Client: The target is Cmr5, a CRISPR type III-B/RAMP module-associated protein from a Blastocatellia bacterium: MLTRSQKLAQLVYEKVSAHGDRSKDEKDKYGAMAQKLPVLVRTAGLAQAIAFLEAKSKSKGGEMNGHLLKDLSGVLGLSSEEFVRKCREVELIGYLRLTQDVLAALLWFKRFSVSVLEDK
The starting antibody Fv, with heavy (HC) and light (LC) chains each numbered sequentially, is: VH: EVKLVESGGGLVQPGGSRKLSCAASGFTFSSRFLAWVRQAPGKGPEWVAFIFDEDGATYYADTVTGRFTISRENAKNTLYLEMSSLRSEDTAMYYCARWFVIKGSGNYHYYWGQGTSVTVSS VL: DVVMTQTPLSLPVSLGDQASISCRSSQSVLNENGNNYLHWYLQKPGQSPKLLIYKASNRFSGVPDRFSGSGSGTDFTLKISRVEAEDLGVYFCSQHGVLPFTFGGGTKLEIK

A model of the two together, with the target as the first chain:
Amino acid sequence: MLTRSQKLAQLVYEKVSAHGDRSKDEKDKYGAMAQKLPVLVRTAGLAQAIAFLEAKSKSKGGEMNGHLLKDLSGVLGLSSEEFVRKCREVELIGYLRLTQDVLAALLWFKRFSVSVLEDK
Amino acid sequence: EVKLVESGGGLVQPGGSRKLSCAASGFTFSSRFLAWVRQAPGKGPEWVAFIFDEDGATYYADTVTGRFTISRENAKNTLYLEMSSLRSEDTAMYYCARWFVIKGSGNYHYYWGQGTSVTVSS
Amino acid sequence: DVVMTQTPLSLPVSLGDQASISCRSSQSVLNENGNNYLHWYLQKPGQSPKLLIYKASNRFSGVPDRFSGSGSGTDFTLKISRVEAEDLGVYFCSQHGVLPFTFGGGTKLEIK
């Protein structure tokens, strides 16, 4: 029986690996954000980190940030709109739980972005 | 050139234990995603476990969960597989494997070592 | 887990013949971006498996053009247009789109 973390890894792998055939520039943008977000969540908090990701997804050349936002939301069982709203609005206890769930998922996004999307 | 050399196999009785080693060279060991893959006689390969370098996160096949432990020792460029509570169905050639991405493939592919044989038999 | 089924299990051929090997997956290996993460390996006698074909139809570096792969979704085929003695061994398909990665049971190519 898979652990909770291993089930999460299965979901994240499917999302990340789908980008493996993209250009190097596209993969680098996705990977750079995936590597940055765990730190940003820990230093600036969940709401600010996800607002930053959303803002970058709407900027010029932000398509891969949009894919990351959609992929992360999907792994958590939410639409991007629902996820962003939840990060802004959830109350303290729910906020702490959501933060831990997001960090767990982001660690898998970071691991697979390095191992699957980088050409080394 | 990448080299992966497994050792530590042999004959083991059911319920026994064994520790396999894989000596690696020809790539940056500490930045790589490493795995054990096994192949029972006359059958297709089956992955067993993988370990991420960055934080030591592991992923195990259901068939070995709770009995096998993958680990790595970066200072020695060595990957390990500790096997316990061995069963006859664990009889196989055990390969150390490095996953790599072919440019444009978007996916992991195995680069396989030579293998070391484990036979679980009374 | 995704089950990979290969047919035939054994394929005796004469040198120069065409060979065809089938691989079927229990669920689609086509990802949401249109890629089939289906790969073919050859294990020559006494050796570990070596990559031949990646993403269903792309030859790996150094693989002769007599090897070709085709198919999508759940049904895949490896063809060898003119079998040579060096092609002896066991051929495996593998899916790498879904964890855990899984392999077919193999097809033994025998020269007779």
């Amino acid at each position: 029986m898979l652990t909770r973390s291993q089930k999460l890894a299965q979901l994240v792998y499917e999302k990340v690996s789908a980008h493996g055939d993209r250009s190097k520039d596209e993969k680098d943008k996705y990977g750079a954000m995936a590597q940055k977000l765990p730190v940003l969540v820990r230093t600036a908090g969940l709401a600010q980190a996800i607002a930053f990701l959303e803002a970058k997804s709407k900027s010029k050349g932000g398509e891969m940030n949009g894919h990351l936002l959609k992929d992360l939301s999907g792994v958590l069982g939410l639409s991007s709109e629902e996820f962003v709203r939840k990060c802004r609005e959830v109350e303290l206890i729910g906020y702490l739980r959501l933060t831990q769930d997001v960090l767990a998922a982001l660690l898998w996004f970071k691991r697979f972005s390095v191992s699957v999307l980088e050409d080394k | 050139e990448v080299k992966l050399v497994e050792s530590g196999g042999g004959l083991v009785q059911p319920g026994g234990s064994r520790k396999l080693s894989c000596a690696a060279s020809g790539f940056t060991f500490s930045s790589r995603f490493l795995a054990w893959v096994r192949q029972a006689p006359g059958k297709g390969p089956e992955w067993v476990a993988f370990i991420f370098d960055e934080d030591g996160a592991t992923y195990y096949a259901d068939t070995v969960t709770g009995r096998f432990t993958i680990s790595r020792e970066n200072a020695k460029n060595t990957l390990y597989l500790e096997m316990s509570s061995l069963r006859s169905e664990d009889t196989a050639m055990y390969y150390c494997a490095r996953w790599f991405v072919i440019k444009g493939s978007g996916n992991y592919h195995y680069y396989w070592g030579q293998g070391t044989s484990v036979t679980v038999s009374s | 887990d995704v089950v990979m089924t290969q047919t035939p299990l054994s394929l005796p051929v004469s040198l120069g013949d065409q060979a065809s090997i089938s691989c079927r997956s229990s669920q689609s290996v086509l990802n949401e971006n249109g890629n089939n993460y289906l790969h073919w390996y050859l294990q020559k006698p006494g050796q570990s498996p070596k990559l031949l074909i990646y993403k269903a139809s792309n030859r790996f570096s150094g693989v002769p053009d007599r090897f070709s792969g085709s198919g999508s979704g759940t049904d895949f085929t490896l063809k060898i247009s003119r079998v040579e003695a060096e092609d002896l061994g066991v051929y495996f398909c593998s899916q790498h789109g879904v964890l855990p990665f899984t392999f077919g049971g193999g097809t033994k190519l025998e020269i007779k």

Consultant: Every structure and binding outcome here is computed, not measured.

Client: The first round is HC Asp53Glu/Ser105Gln. Asp53 has no steady contact, and Ser105 grazes target Asp21. Where does the variant land relative to the start?

Consultant: Above it in the predictions, so both changes carry forward. Glu53 packs against target Val114 and Ser115, hydrogen-bonds to Ser115 and forms a salt bridge with Lys120. Gln105 only skims the surface. Glutamate's extra reach is the likely reason, though the changes come together.

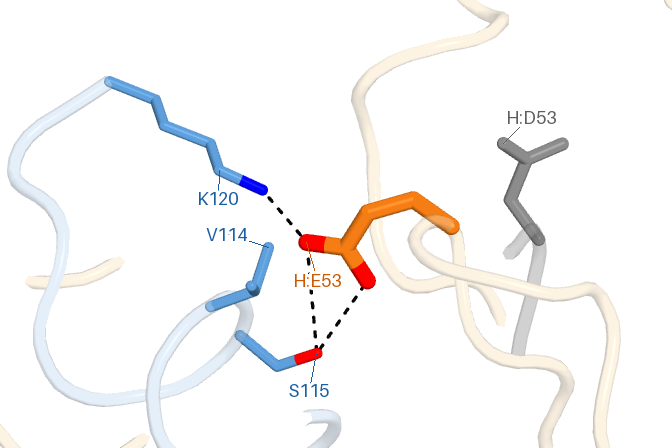
HC Asp53Glu beside target Val114, Ser115 and Lys120, with the old side chain gray, the new one orange and target residues blue. Each close-up shows one of several predicted models, with close polar atoms joined by dashes; the text counts only contacts that most of the models share.

Client: Next is HC Glu53Asp/Asp55Glu/Val101Lys with LC Phe101Leu. Glu53 holds those new contacts, Asp55 pairs with target Arg111, Val101 brushes target Val116 and Asp119, and Phe101 rests on target Tyr13. What's the predicted effect on binding?

Consultant: Strongly negative. Asp53 switches to target Arg111, Glu55 loses steady contact, and HC Glu54 loses target Lys110. Lys101 reaches target Glu118 and Asp119, and Leu101 keeps Tyr13. Rearranging the acidic CDR-H2 loop probably outweighs the added contacts.

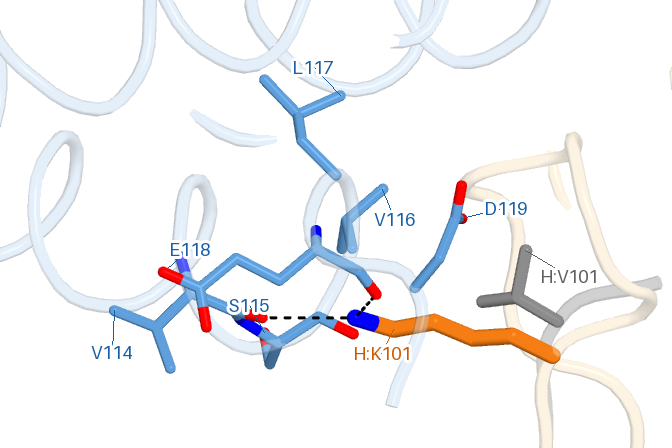
HC Val101Lys beside the target stretch from Val114 to Asp119.

Client: Take HC Tyr108Pro with LC Asn31Ser/Leu99Gly/Phe101Tyr. On the target, Tyr108 holds Ser115 and Val116, Asn31 touches Ala18, Leu99 packs against Gln10, Tyr13 and Phe112, and Phe101 meets Tyr13. Tell me what this does to affinity.

Consultant: It lowers predicted affinity sharply, and no reliable binding arrangement emerges. Glycine removes a hydrophobic side chain and proline constrains the backbone, so either could be responsible.

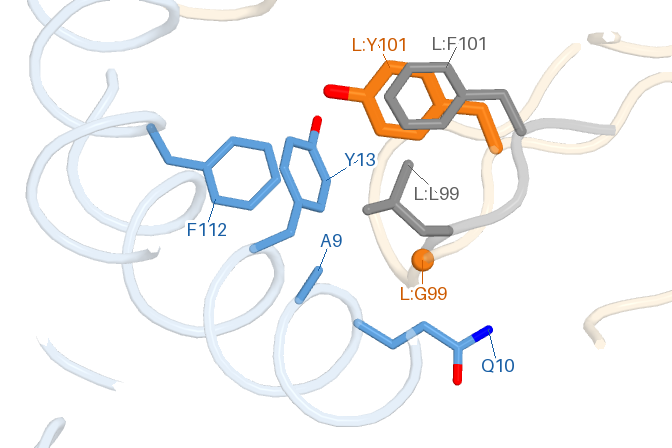
LC Leu99Gly/Phe101Tyr laid onto the earlier pose, with target Ala9, Gln10, Tyr13 and Phe112.

Client: In LC Asn33Asp/Leu99Trp, Asn33 starts with a hydrogen bond to target Ala18's backbone, and Leu99 sits against target Gln10, Tyr13 and Phe112. Where does this land against the best design so far?

Consultant: Far below it, as modelled. Asp33 loses that bond and puts a negative charge near target Asp21. Trp99 keeps leucine's contacts and adds target Ala9, but neighboring contacts shift. Repulsion, excess bulk or both may be at work.

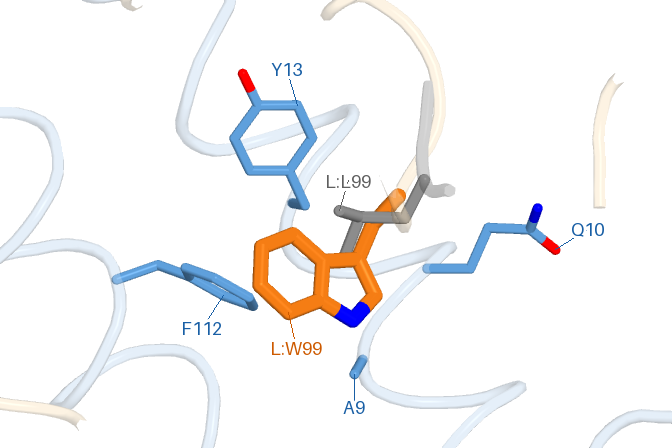
LC Leu99Trp with target Ala9, Gln10, Tyr13 and Phe112.

Client: Now HC Phe33Trp/Asp55Glu. Phe33 leans on target Ser115, and Asp55 forms a salt bridge with target Arg111. What's the expected effect?

Consultant: Negative. Trp33 spreads onto target Tyr13, Phe112 and Val116, but Glu55 hardly reaches Arg111. Both variants carrying Glu55 lose that bridge, suggesting that the shorter aspartate fits better.

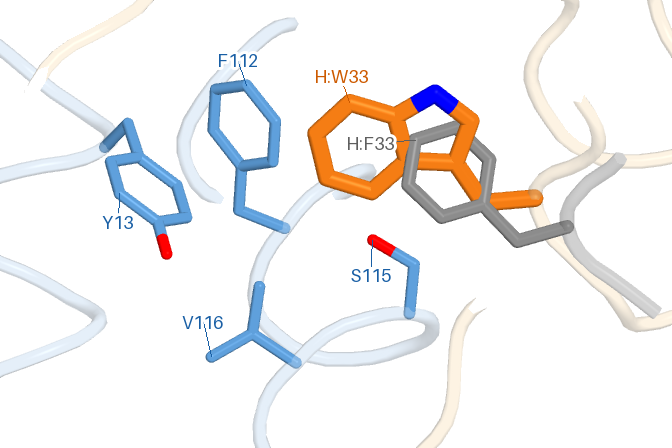
HC Phe33Trp among target Tyr13, Phe112, Ser115 and Val116.

Client: Consider HC Phe52Tyr with LC Asn31Gln. Phe52 lies against target Trp108, Arg111 and Phe112, and Asn31 against target Ala18. What happens to affinity?

Consultant: It is predicted to stay about the same, so neither change is kept. Tyr52 retains only Arg111, and Gln31 makes glancing contacts. New contacts from HC Ser31 and Arg32 around target Val114 and Ser115 may compensate.

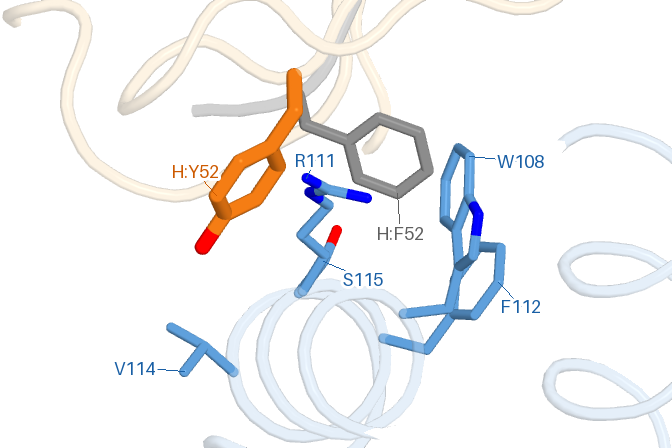
HC Phe52Tyr with target Trp108, Arg111, Phe112, Val114 and Ser115.

Client: In HC Glu54Asp/Gly106Ser, Glu54 starts out bridging to target Lys110 and packing on Arg111 and Val114, while Gly106 grazes target Gly20. Where does the variant land?

Consultant: On par in the predictions, and it isn't adopted. Asp54 preserves those contacts, so charge seems to matter more than length here. Ser106 packs on Gly20 and bonds through its backbone to target Asp21, without evident benefit.

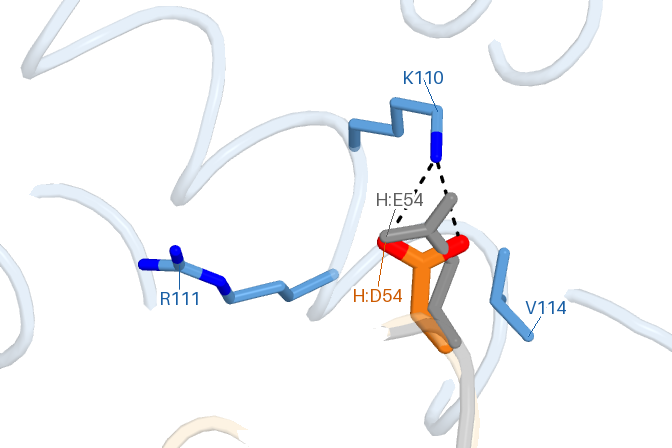
HC Glu54Asp beside target Lys110, Arg111 and Val114.

Client: What about LC Asn31Trp/Leu99Asp? Asn31 touches target Ala18, and Leu99 covers target Gln10, Tyr13 and Phe112. What's the effect on binding?

Consultant: Strongly negative in the model, which finds no convincing complex. Burying a charge against aromatic rings would be costly, though the bulky Trp31 could also interfere.

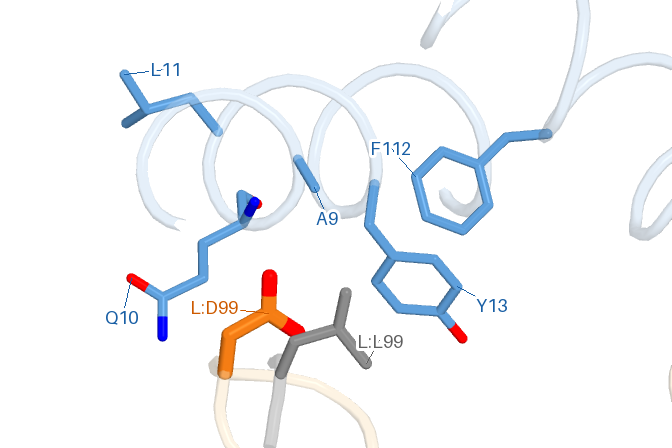
LC Leu99Asp laid onto the earlier pose, with target Ala9, Gln10, Leu11, Tyr13 and Phe112.

Client: This round is HC Phe33Leu with LC Gly97Arg. Phe33 contacts target Ser115, and Gly97 skims target Tyr13, Glu14 and Ser17. Tell me what it does to affinity.

Consultant: It raises predicted affinity, and both changes join the best design so far. Leu33 still contacts Ser115, and Arg97 still only skims its neighbors, so the contacts don't explain the gain.

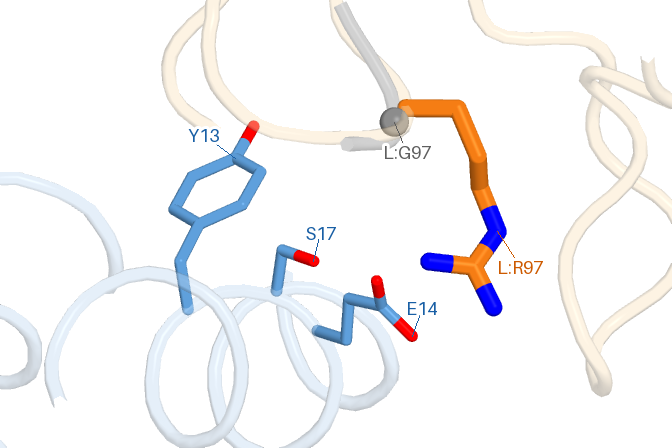
LC Gly97Arg near target Tyr13, Glu14 and Ser17.

Client: Next, HC Tyr59Ala/Trp99Tyr. Tyr59 packs on target Gln6 and Ala9 and hydrogen-bonds to Gln10, while Trp99 brushes target Ser115. Where does this one land?

Consultant: Below the best design so far, by prediction. Ala59 keeps only Gln6, and Tyr99 has no steady contact. Losing the ring and hydroxyl that span this target helix is the likelier cause.

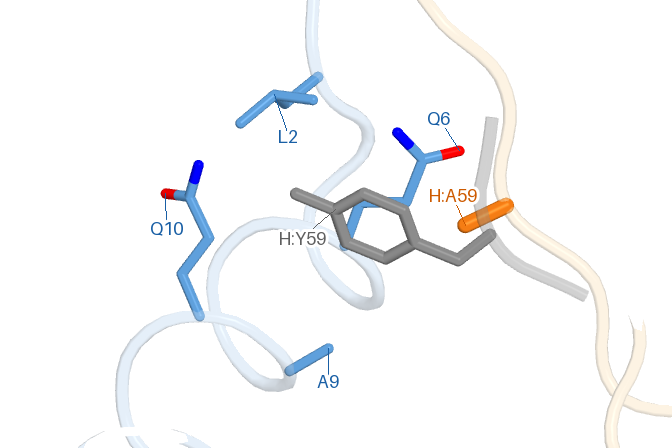
HC Tyr59Ala with target Leu2, Gln6, Ala9 and Gln10.

Client: Take HC Leu33Tyr with LC Asn31Val/Tyr37Arg/Leu99Ala. On the target, Leu33 touches Ser115, Asn31 grazes Ser17 and Ala18, Tyr37 bonds to Ser17 and Asp21, and Leu99 packs on Gln10, Tyr13 and Phe112. What's the effect?

Consultant: The predicted effect is strongly negative. Arg37 bridges to Asp21 and Val31 packs on Ala18, but Ala99 no longer reaches Phe112. Tyr33 keeps Ser115, while HC Glu53 loses its hold on target Val114 and Ser115. Those two losses plausibly dominate.

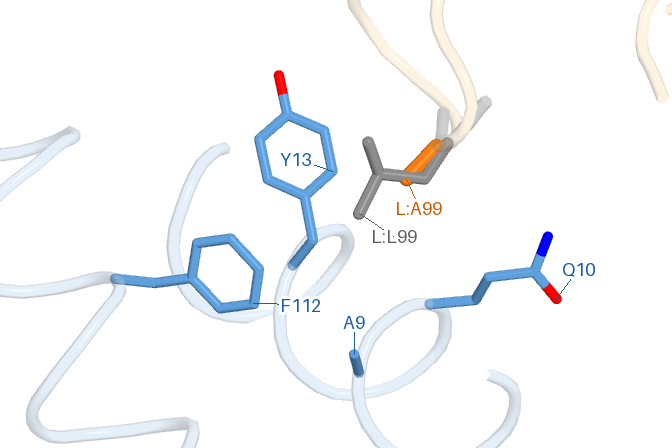
LC Leu99Ala with target Ala9, Gln10, Tyr13 and Phe112.

Client: Now HC Tyr59Gln/Gly106Ser with LC Asn35Arg/Phe101Tyr. Tyr59 spans target Gln6, Ala9 and Gln10, Gly106 bonds to target Gly20's backbone, Asn35 bonds to target Asp21, and Phe101 rests on target Tyr13. What does this do to affinity?

Consultant: It lowers it in the model. Ser106 adds target Val116, Arg35 bridges to Asp21, and Tyr101 hydrogen-bonds to Tyr13. However, Gln59 leaves its helix for target Trp108, and LC Leu99 stops packing on Gln10. I suspect the missing Tyr59 again.

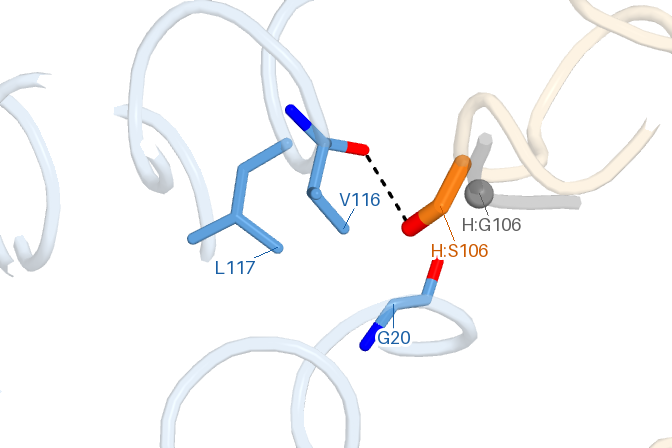
HC Gly106Ser beside target Gly20, Val116 and Leu117.

Client: In HC Gly106Tyr with LC Asn31Thr, Gly106 starts with its backbone bond to target Gly20, and Asn31 lightly touches target Ser17 and Ala18. Where does the variant land?

Consultant: About level in the predictions, so it isn't kept. Tyr106 has no steady contact, Thr31 packs on Ala18, and LC Arg97 gains bonds to target Glu14 and Ser17. The Gly20 bond appears dispensable, or its loss is offset.

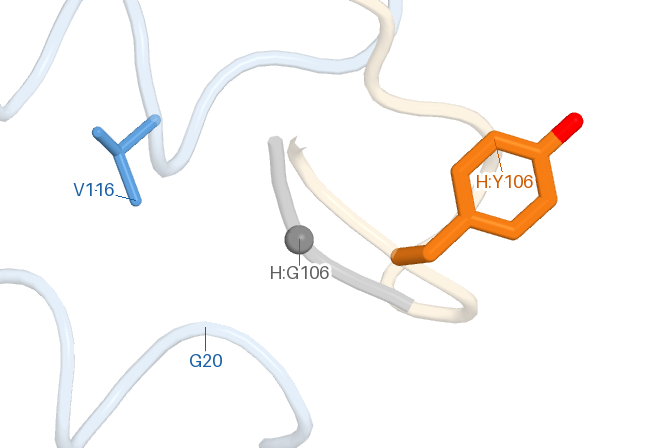
HC Gly106Tyr near target Gly20 and Val116.

Client: Then comes HC Arg32Tyr/Asn107Ile. Arg32 packs against target Lys120, and Asn107 just reaches target Val116. What's the predicted effect?

Consultant: Neutral, and the best design so far stands. Tyr32 also packs against Lys120, while Ile107 makes no steady contact. Position 32 seems to supply a packing surface that either side chain can provide.

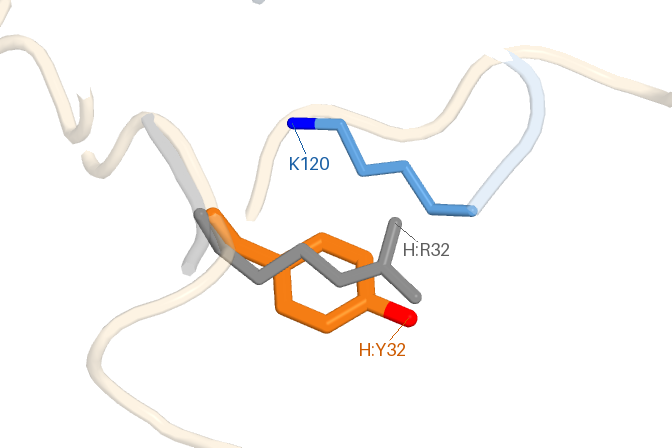
HC Arg32Tyr beside target Lys120.

Client: Consider HC Leu33Tyr with LC Asn35Ser/Val98Leu/Leu99Arg. On the target, Leu33 meets Ser115, Asn35 bonds to Asp21, Val98 touches Glu14, and Leu99 holds Gln10, Tyr13 and Phe112. Tell me what happens to affinity.

Consultant: Predicted affinity falls steeply. Tyr33 and Ser35 keep their partners, and Leu98 moves to Gln10. Arg99 loses both packing and the backbone bond to Gln10, and brings charge against the aromatic patch. HC Glu53 again lets go of target Val114 and Ser115, hinting that Tyr33 disturbs it.

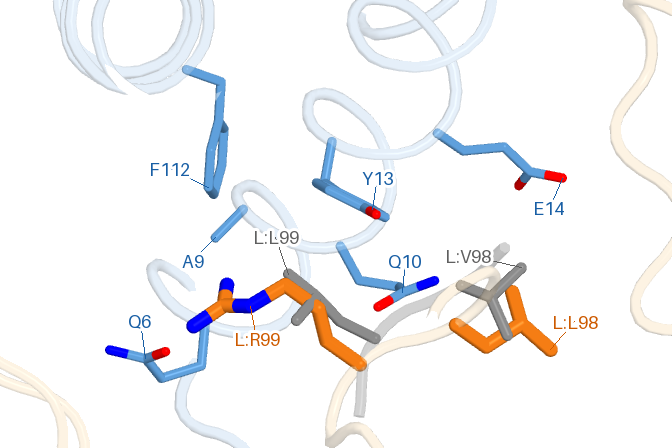
LC Val98Leu/Leu99Arg with target Gln6, Ala9, Gln10, Tyr13, Glu14 and Phe112.

Client: Next is HC Phe29Val/Trp99Gly/Val101Leu with LC His96Asp. Phe29 has no steady contact, Trp99 and Val101 graze the target around Ser115, and His96 bonds through its backbone to target Tyr13. Where does this land?

Consultant: Above the best design so far in the predictions, and all four changes carry forward. Val29 and Gly99 make no steady contact, Leu101 remains marginal, and Asp96 keeps the backbone bond. The contacts offer no explanation, and no single change can take the credit.

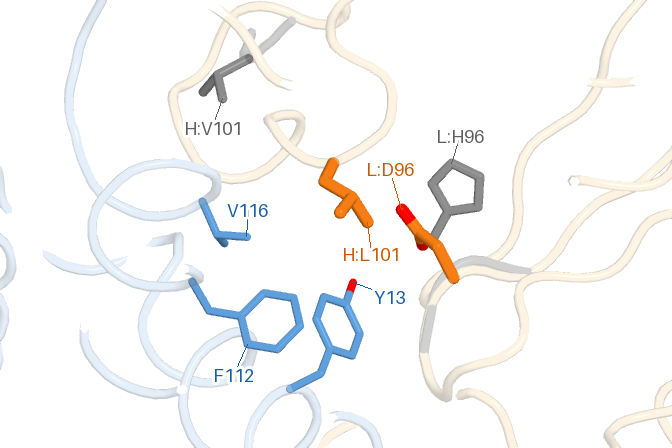
HC Val101Leu and LC His96Asp, with the old binder laid onto the new pose, near target Tyr13, Phe112 and Val116.

Client: What about HC Glu54Trp/Asp55Tyr/Gln105Tyr with LC Tyr37Leu? Glu54 and Asp55 bridge to target Lys110 and Arg111, Gln105 has no steady contact, and Tyr37 bonds to target Ser17's backbone. What's the effect on binding?

Consultant: Strongly negative, as computed. Trp54 and Leu37 lose contact, Tyr55 merely brushes Lys110, and Tyr105 skims target Gly20 and Asp21. Aromatic rings cannot replace the charge pairing, which probably explains much of the drop.

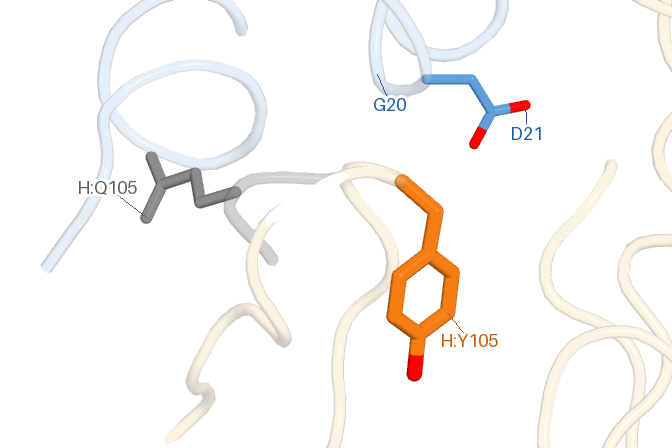
HC Gln105Tyr, with the old binder laid onto the new pose, near target Gly20 and Asp21.

Client: Which design is best overall, and what does this target want?

Consultant: The best carries HC Phe29Val/Phe33Leu/Asp53Glu/Trp99Gly/Val101Leu/Ser105Gln and LC His96Asp/Gly97Arg. It is predicted to bind far better than the start, with a confidently modelled interface. Its sequence is: VH: EVKLVESGGGLVQPGGSRKLSCAASGFTVSSRLLAWVRQAPGKGPEWVAFIFEEDGATYYADTVTGRFTISRENAKNTLYLEMSSLRSEDTAMYYCARGFLIKGQGNYHYYWGQGTSVTVSS VL: DVVMTQTPLSLPVSLGDQASISCRSSQSVLNENGNNYLHWYLQKPGQSPKLLIYKASNRFSGVPDRFSGSGSGTDFTLKISRVEAEDLGVYFCSQDRVLPFTFGGGTKLEIK

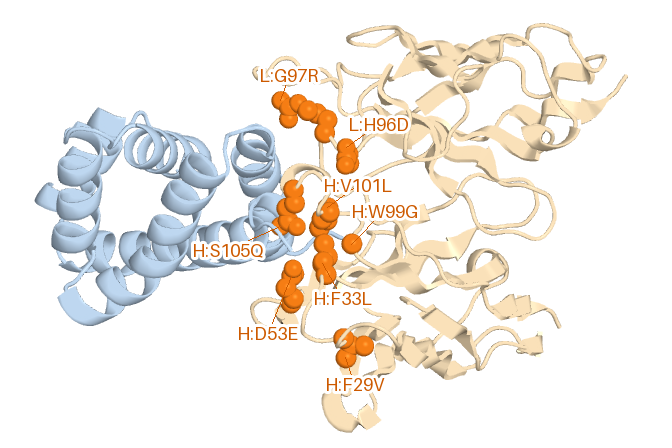
The final complex, with the target pale blue, the binder pale orange and side chains that differ from the start as orange spheres.

Consultant: The predictions favor an acidic CDR-H2 facing the target's basic residues: HC Glu53 for Lys120, Glu or Asp at HC 54 for Lys110, and HC Asp55 for Arg111. They favor HC Tyr59 along target Gln6, Ala9 and Gln10, and a medium-sized hydrophobic side chain, LC Leu99, against target Tyr13 and Phe112. Polar LC Asn33, Asn35 and Tyr37 supply hydrogen bonds to target Ala18, Asp21 and Ser17. HC 32 and 106 look more permissive.

Since changes always come in groups, the cautions are inferences. The predictions argue against shrinking, enlarging or charging LC Leu99, replacing HC Tyr59, lengthening HC Asp55, putting Trp or Tyr at HC 33, placing an acid near target Asp21, and trading the CDR-H2 acids for aromatics.